# Designing a nanobody against a PDK1-type PH domain-containing protein

The target is a PDK1-type PH domain-containing protein from *Chloropicon primus*.

Target sequence, possibly one domain of the protein: MAHSAGSEYLKGVLEDGEAVVRFGEVTKRKAGIATGAFTCQKRLLVLTSKPRLLYFCVDSKVFKGELDEVVTCYKKTETKFVVKTTKKERIFETGEDTGDQSADAWCTQIRFDFAGTEHYGSRY

Starting nanobody, numbered sequentially along the chain: EVQLVESGGGLVQAGGSLRLFCAASGFTVSDYIMAWLRQAPGKRREWVALILPDGKIYYADSVKDRFTISRDNAKNTVSLQMNSLKPEDTAIYFCARDDGTLNILWGQGTQVTVSS

Predicted starting complex, target first:
């Protein structure tokens, strides 16, 4: 797999002891294209054991950012899911893939992992 | 009052089968996403199978075609049929309710041990 969760994508981004839990290609749609010629940006979305949701540009393998302070995640359509943070919402599109790369599977995994992480003065 | 209780775990030989049951009380299983997850020694808990209110089902690739999740609305239970078991399937298996928020209801877990 060209995007394996190997060290090259993640070098310098993961903390000591932080492991990859799940990853997969998703598409982030850019708004503002009036002609219907949408510019879609492929991302590698990575869920880690901390947990963190990290995303990388697939083509350049450059780290693009982290979705911090996840509030919830939900399916918008059969192929789209939303990750809501305290700051904003982001919409990701999956392919027609089934199993653990579906929008339902991504959302459920994110909800399970972010619900189970608290430990300090966790948010309940 | 609201709770999930797993049962049916045990010791089984590789290649064998086992069926897990999850009994729910205090809510209707068909109104929620219901899931089976597992935690192997020294590893994080991972989801295995999901069944949605509309009946849509998802499996992790590692168990696809070997495990079957089903729901019995009359008994208010969710079950997991596990066939062709491998030593790698050894874990504590948990039933969970996902209500679409970060508030997950967990059962206590049931041990499955697959010997070679």
């Amino acid at each position: 797999m060209a995007h394996s969760a190997g060290s090259e994508y993640l070098k310098g981004v993961l903390e000591d002891g932080e492991a990859v839990v799940r990853f997969g290609e998703v598409t982030k749609r850019k708004a503002g294209i009036a002609t219907g010629a949408f510019t879609c940006q492929k991302r590698l979305l990575v869920l880690t054991s901390k947990p963190r949701l990290l995303y990388f540009c697939v083509d350049s393998k450059v780290f693009k950012g982290e979705l911090d302070e996840v509030v919830t995640c939900y399916k918008k359509t059969e192929t789209k899911f939303v990750v809501k943070t305290t700051k904003k919402e982001r919409i990701f599109e999956t392919g027609e893939d089934t199993g653990d790369q579906s929008a339902d599977a991504w959302c459920t995994q994110i909800r399970f992992d972010f619900a189970g992480t608290e430990h300090y003065g966790s948010r309940y | 009052e609201v709770q999930l209780v797993e049962s049916g775990g045990g010791l089984v030989q590789a290649g064998g089968s086992l069926r897990l049951f999850c009994a729910a009380s205090g809510f209707t299983v068909s109104d929620y996403i219901m899931a089976w997850l597992r935690q192997a020694p020294g590893k994080r808990r991972e989801w295995v199978a999901l069944i949605l209110p509309d009946g849509k089902i998802y499996y992790a690739d590692s168990v696809k075609d070997r495990f079957t999740i089903s729901r019995d609305n009359a008994k208010n239970t969710v079950s997991l049929q596990m066939n062709s078991l491998k030593p790698e399937d050894t874990a504590i298996y948990f039933c969970a309710r996902d209500d679409g928020t970060l508030n997950i209801l967990w059962g206590q877990g049931t041990q499955v041990t697959v010997s070679s």

All structures and binding outcomes here are computed predictions rather than measurements.

## Trial 1: Asp31→Ser + Leu52→Phe

The predicted consequence of Asp31→Ser + Leu52→Phe is stronger binding. Binder position 31, in CDR1, makes no lasting target contact with either side chain. In CDR2, Phe52 rests against target Asp104, as leucine did. The broader ring may cover this helical surface better, but the mutations arrive together, so neither can take the credit. Both carry forward into the incumbent, the best design so far.

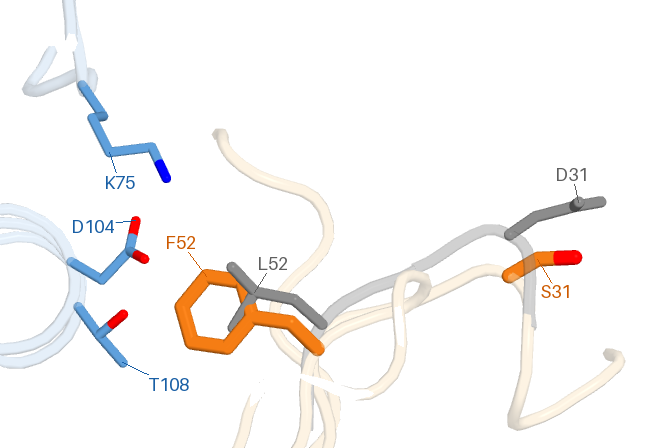
Asp31→Ser + Leu52→Phe, with old side chains gray, new ones orange, and target Lys75, Asp104 and Thr108 blue. Dashes in these pictures mark polar contacts in a single prediction; the discussion ignores those that don't recur across predictions.

## Trial 2: Thr101→Arg

After Thr101→Arg, the binder is expected to hold the target about as tightly as the incumbent does. This CDR3 threonine only grazes target Arg111, and arginine merely brushes Arg111 and Thr72. The longer side chain apparently finds no useful partner, and Thr101 stays.

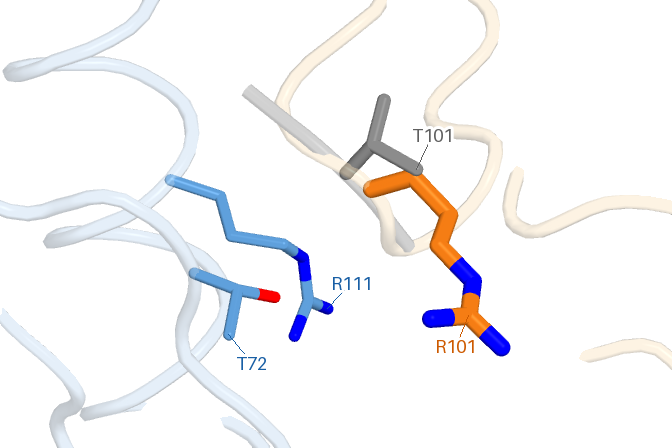
Thr101→Arg, with target Thr72 and Arg111.

## Trial 3: Leu102→Tyr

What Leu102→Tyr does to predicted binding is strengthen it. In CDR3, leucine lay against target Val71, Arg111 and Phe114. Tyrosine keeps Val71, reaches Thr72, Gly121 and Arg123, hydrogen-bonds to Lys84, and makes a backbone hydrogen bond to Tyr120. A ring with a polar tip seems well suited to spanning the target's strands and nearby loop.

Elsewhere, binder Lys56 gains a salt bridge to target Asp104, and the backbones of binder Gly100 and Thr101 bond to target Arg111 and Thr72, respectively. Framework residues Arg44 and Trp47 lose some contacts. Tyr102 joins the incumbent.

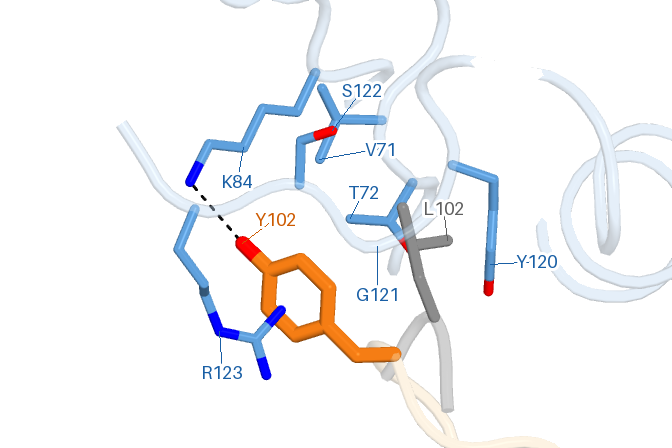
Leu102→Tyr, with the old binder overlaid on the new pose beside target Val71, Thr72, Lys84 and Tyr120 through Arg123.

## Trial 4: Gly100→Ala + Tyr102→Phe

Predicted affinity after Gly100→Ala + Tyr102→Phe is sharply reduced. Lacking the hydroxyl, Phe102 cannot bond to target Lys84. It also loses the bond to Tyr120 and settles roughly where leucine sat. Binder Ala100 gives up the backbone bond to target Arg111, and the other bonds gained in trial 3 disappear too. The missing hydroxyl, a less flexible loop, or both could be responsible. The pair is dropped.

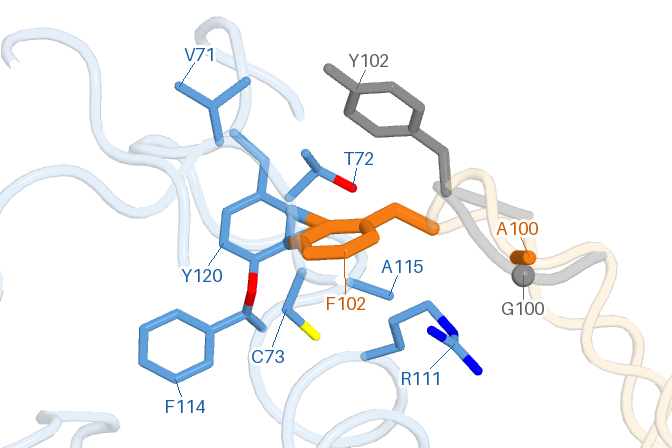
Gly100→Ala + Tyr102→Phe, with the old binder overlaid on the new pose beside target Val71, Thr72, Arg111, Phe114 and Ala115.

## Trial 5: Leu50→Glu

Modelled binding under Leu50→Glu is severely impaired. Leu50, in CDR2, sits against target Thr108, whereas the variant cannot be placed reliably on the target. A plausible cause is the cost of stripping water from a carboxylate where a nonpolar side chain had fitted. The incumbent stands.

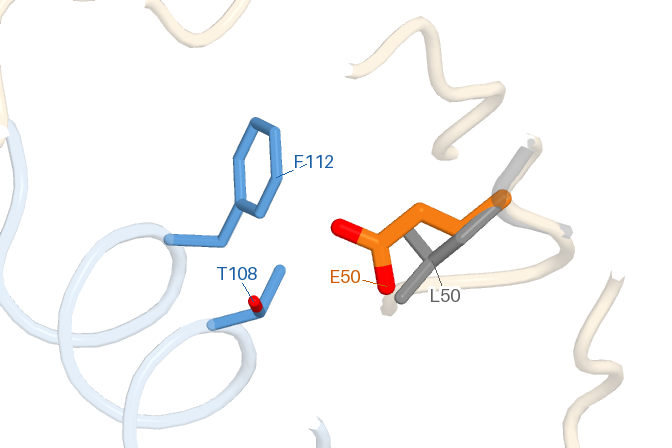
Leu50→Glu, with the variant overlaid on the earlier pose beside target Thr108 and Phe112.

## Trial 6: Phe52→Tyr

The computed consequence of Phe52→Tyr is much weaker binding. Tyrosine still leans on target Asp104 and adds hydrogen bonds to that residue's backbone and to Thr108, so the contacts do not explain the loss. Perhaps the new bonds fail to repay the cost of burying a hydroxyl. Phe52 stays.

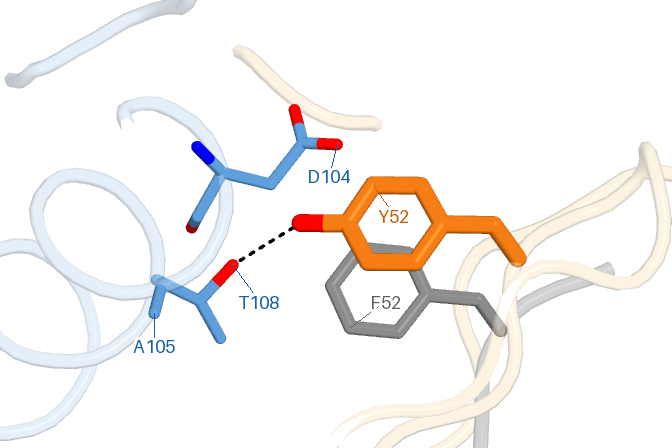
Phe52→Tyr, with target Asp104, Ala105 and Thr108.

## Trial 7: Phe52→Met + Asp98→Ala

After Phe52→Met + Asp98→Ala, the binder is predicted to hold on far more loosely than the incumbent. The pair removes both the ring against target Asp104 and the CDR3 carboxylate that forms a salt bridge with target Arg111. No dependable pose emerges, and this trial cannot separate the two losses. Neither mutation is kept.

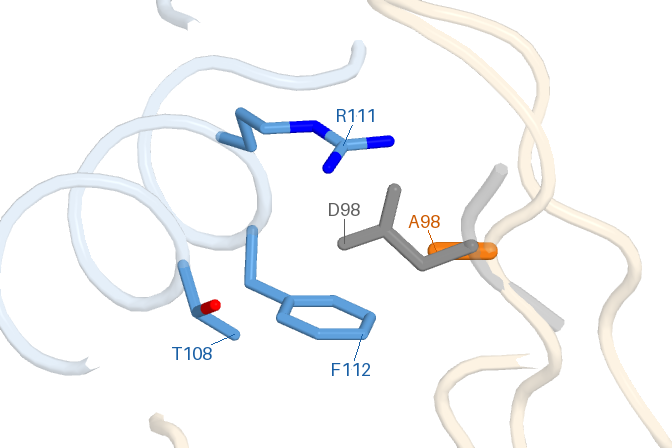
Asp98→Ala, with target Thr108, Arg111 and Phe112.

## Trial 8: Asp98→Asn

What Asp98→Asn does to modelled binding is weaken it greatly. Binder Asp98 lies against target Arg111 and Phe112 and pairs with the arginine's charge. Asparagine is nearly the same size but neutral, and with it the binder's placement becomes uncertain. This suggests that the charge itself matters, and Asp98 is retained.

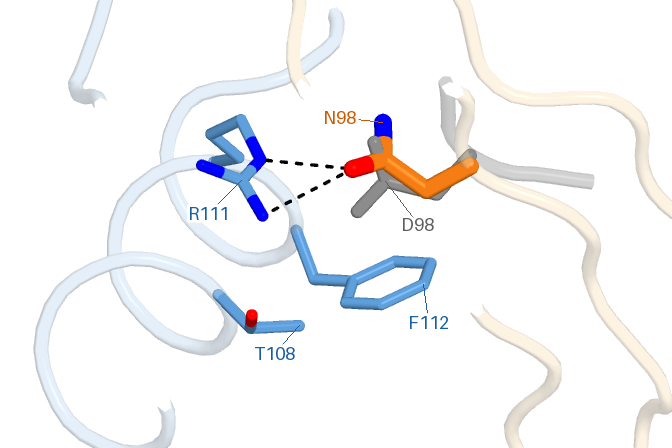
Asp98→Asn, with target Thr108, Arg111 and Phe112.

## Trial 9: Ile104→Asp

Expected affinity after Ile104→Asp is essentially unchanged. The CDR3 isoleucine touches target Arg111 and Phe112, while its replacement has no stable contact. Other interactions shift: binder Arg44 and Tyr58 gain hydrogen bonds to target Ser49 and Ser102, respectively, and binder Tyr102 loses its bond to target Tyr120. Either the isoleucine contributes little or the changes offset one another. The incumbent keeps Ile104.

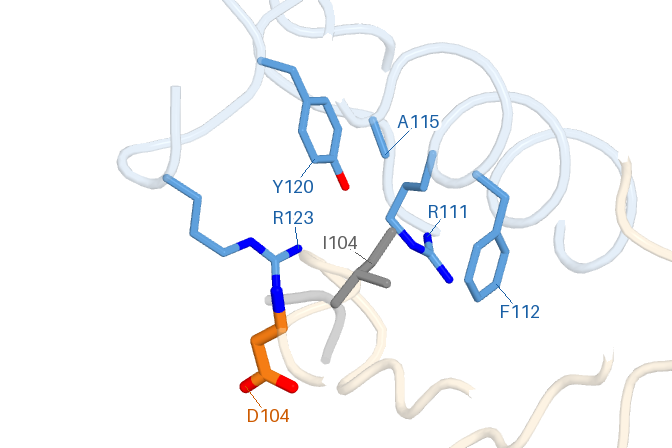
Ile104→Asp, with target Arg111, Phe112, Ala115, Tyr120 and Arg123.

## Trial 10: Leu50→Gly + Phe52→Gly

Predicted binding under Leu50→Gly + Phe52→Gly is badly impaired. The CDR2 side chains that met target Thr108 and Asp104 are gone, and the model finds no trustworthy arrangement of the complex. Lost packing and a floppier backbone are both reasonable explanations. The pair is discarded.

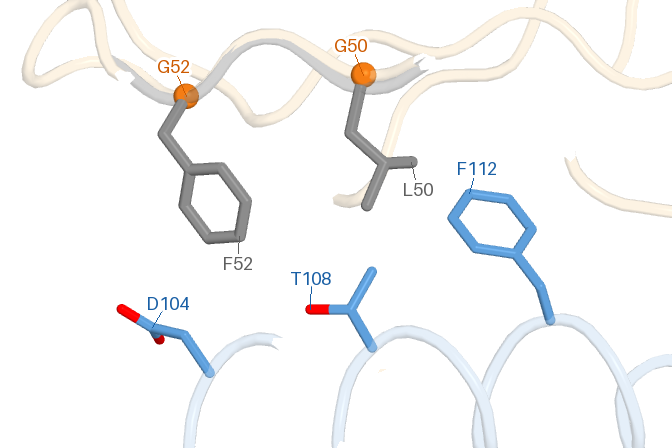
Leu50→Gly + Phe52→Gly, with the variant overlaid on the earlier pose beside target Asp104, Thr108 and Phe112.

## Trial 11: Ala35→Ser + Tyr102→Asp

The expected consequence of Ala35→Ser + Tyr102→Asp is far weaker binding. Serine adds polarity where Ala35, in CDR1, met target Phe112. Aspartate removes the ring that covered target Val71, Thr72, Gly121 and Arg123, and may be too short to reach Lys84. With no reliable pose, either change could be at fault, and neither is adopted.

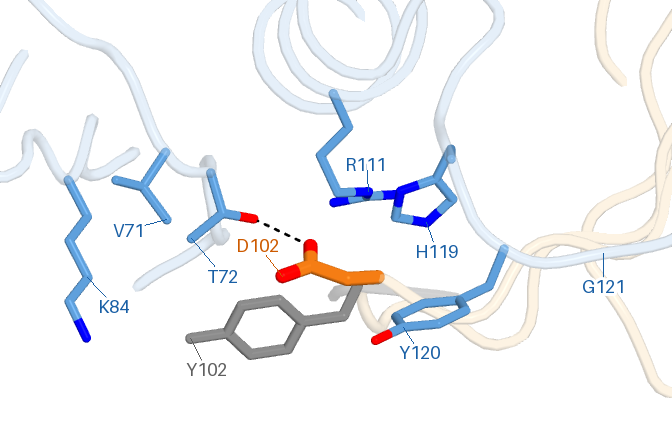
Tyr102→Asp, with target Val71, Thr72, Lys84, Tyr120 and Gly121.

## Trial 12: Leu50→Pro

After Leu50→Pro, the binder is predicted to grip the target more tightly than the incumbent does. Proline preserves leucine's contact with target Thr108. Around it, binder Trp47 gains packing against target Ala105 and Thr108, and binder Tyr58 reaches target Asp100. A compact, nonpolar ring may let these aromatic neighbours settle closer, while supplying packing that glycine lacks and avoiding glutamate's charge. Pro50 enters the incumbent.

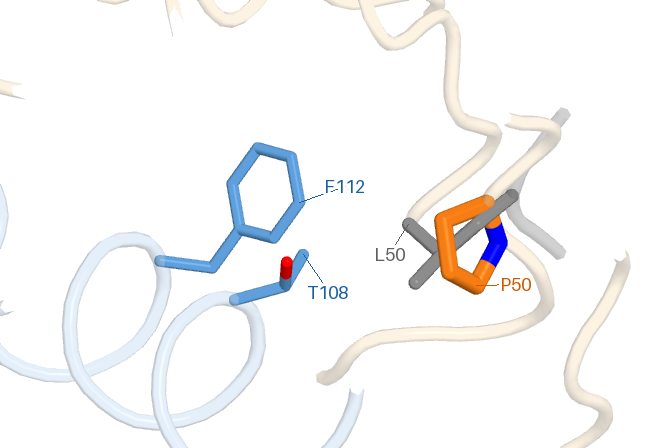
Leu50→Pro, with target Thr108 and Phe112.

## Trial 13: Tyr102→His + Ile104→Thr

What Tyr102→His + Ile104→Thr does to computed binding is weaken it. Histidine only skims target Arg111 and Tyr120, giving up tyrosine's bonds to Lys84 and Tyr120. Threonine loses isoleucine's hold on target Arg111 and Phe112. Since binder position 104 tolerated aspartate earlier, histidine is the likelier cause, though it is not tested alone. The incumbent stands.

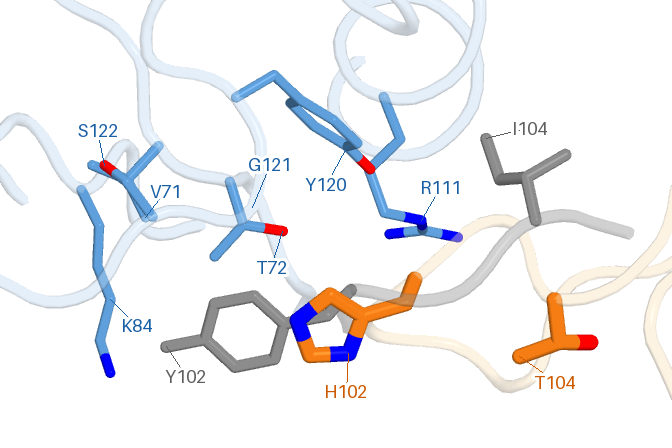
Tyr102→His + Ile104→Thr, with target Thr72, Lys84, Arg111 and Tyr120.

## Trial 14: Gly100→Asp + Thr101→Ala

Modelled affinity after Gly100→Asp + Thr101→Ala is greatly reduced. Ala101 keeps the backbone bond to target Thr72. The new aspartate, however, loses glycine's bond to target Arg111 and only brushes that residue and Tyr74. Binder Tyr102 also loses its bond to target Tyr120. As in trial 4, the loop may need glycine's flexibility, but a second mutation clouds the inference. Both are dropped.

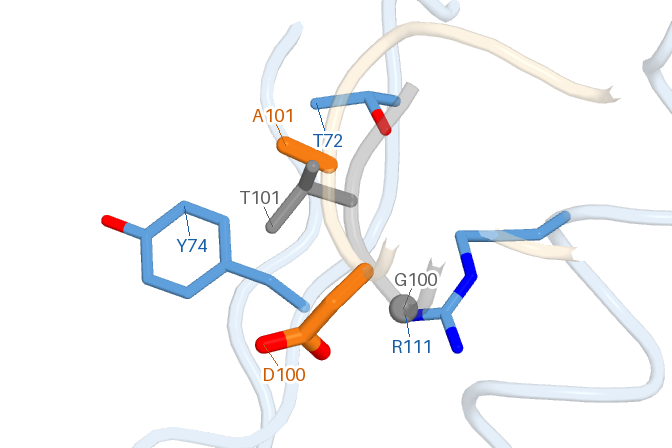
Gly100→Asp + Thr101→Ala, with target Thr72, Tyr74 and Arg111.

## Trial 15: Asn103→Ile

Binding under Asn103→Ile is predicted to be impaired. This CDR3 asparagine makes glancing contact with target Arg123, and isoleucine has no lasting partner. Binder Thr101 gains a backbone bond to target Tyr120, while binder Trp47 slips off target Thr108. These small shifts do not clearly explain the result. Asn103 stays.

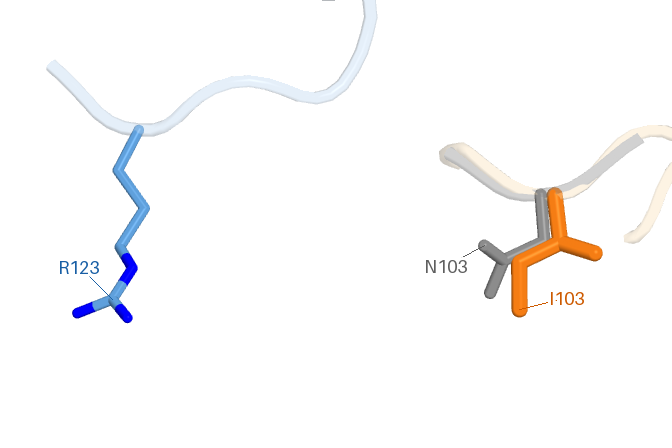
Asn103→Ile, with target Arg123.

## Trial 16: Phe52→Tyr

The predicted consequence of Phe52→Tyr, now alongside Pro50, is weaker binding. The ring still meets target Asp104, and tyrosine again bonds to its backbone and to Thr108, while binder Trp47 loses contact with that threonine. The penalty is milder than in trial 6, but in both settings extra hydrogen bonds fail to improve the design. Phe52 is kept.

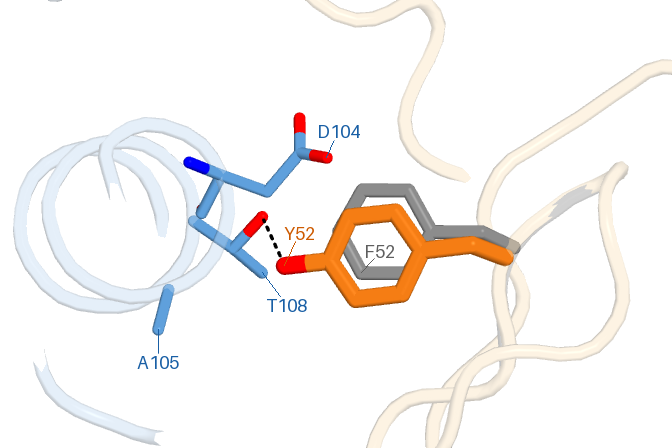
Phe52→Tyr, with target Asp104, Ala105 and Thr108.

## Trial 17: Asp54→Asn

After Asp54→Asn, the modelled grip is about as tight as the incumbent's. Neither side chain at this CDR2 position engages the target consistently. Binder Lys56 loses its salt bridge to target Glu78 at little apparent cost. The incumbent is unchanged.

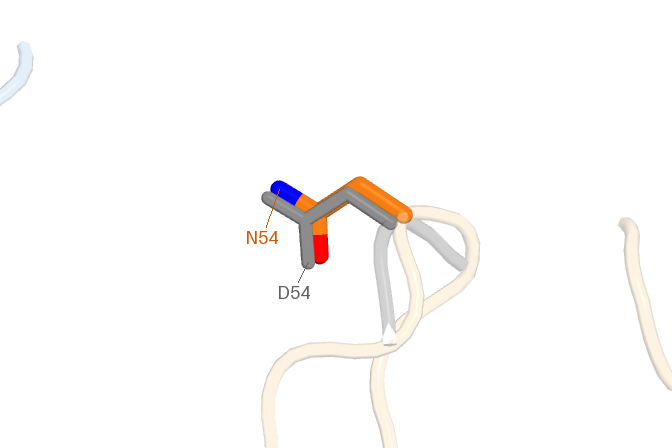
Asp54→Asn, with no target residue near enough to draw.

## What this target wants from a binder

The best design comes from trial 12 and carries Asp31→Ser + Leu50→Pro + Leu52→Phe + Leu102→Tyr. Its predicted binding is far better than the starting nanobody's, with moderate confidence in the modelled interface.

Final sequence: EVQLVESGGGLVQAGGSLRLFCAASGFTVSSYIMAWLRQAPGKRREWVAPIFPDGKIYYADSVKDRFTISRDNAKNTVSLQMNSLKPEDTAIYFCARDDGTYNILWGQGTQVTVSS

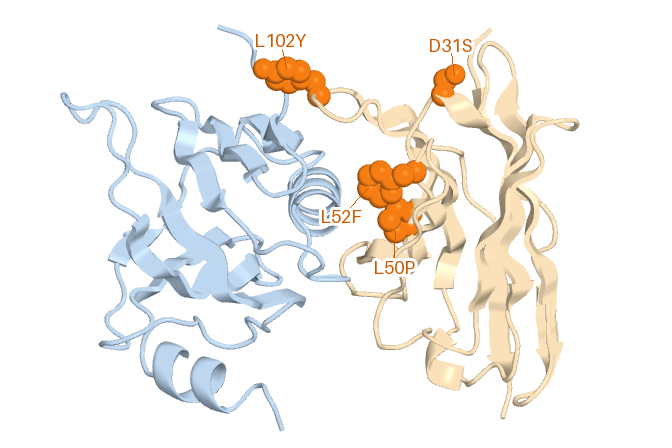
The final complex, with the target pale blue, the binder pale orange, and side chains that differ from the start as orange spheres.

The predictions favor a largely nonpolar face against the target's helical stretch from Asp104 to Phe112. Binder Ala35, Leu37, Ala96 and Trp106 gather around target Phe112, though none is tested alone. Binder position 50 does best with compact proline, near Trp47 and Tyr58, and position 52 prefers phenylalanine to tyrosine.

In CDR3, the predictions favor a negative charge at 98 to pair with target Arg111, and tyrosine at 102 to reach target Lys84 and the Tyr120 loop. Glycine at binder position 100 probably supports this arrangement, and asparagine is preferred to isoleucine at 103. Binder positions 54, 101 and 104 each tolerate the single mutation tried.

The models argue against placing glutamate at binder position 50, adding a hydroxyl to Phe52, or stripping both positions to glycine. They likewise disfavor neutralizing Asp98, as well as every tested pair that replaces the binder's Gly100 or Tyr102.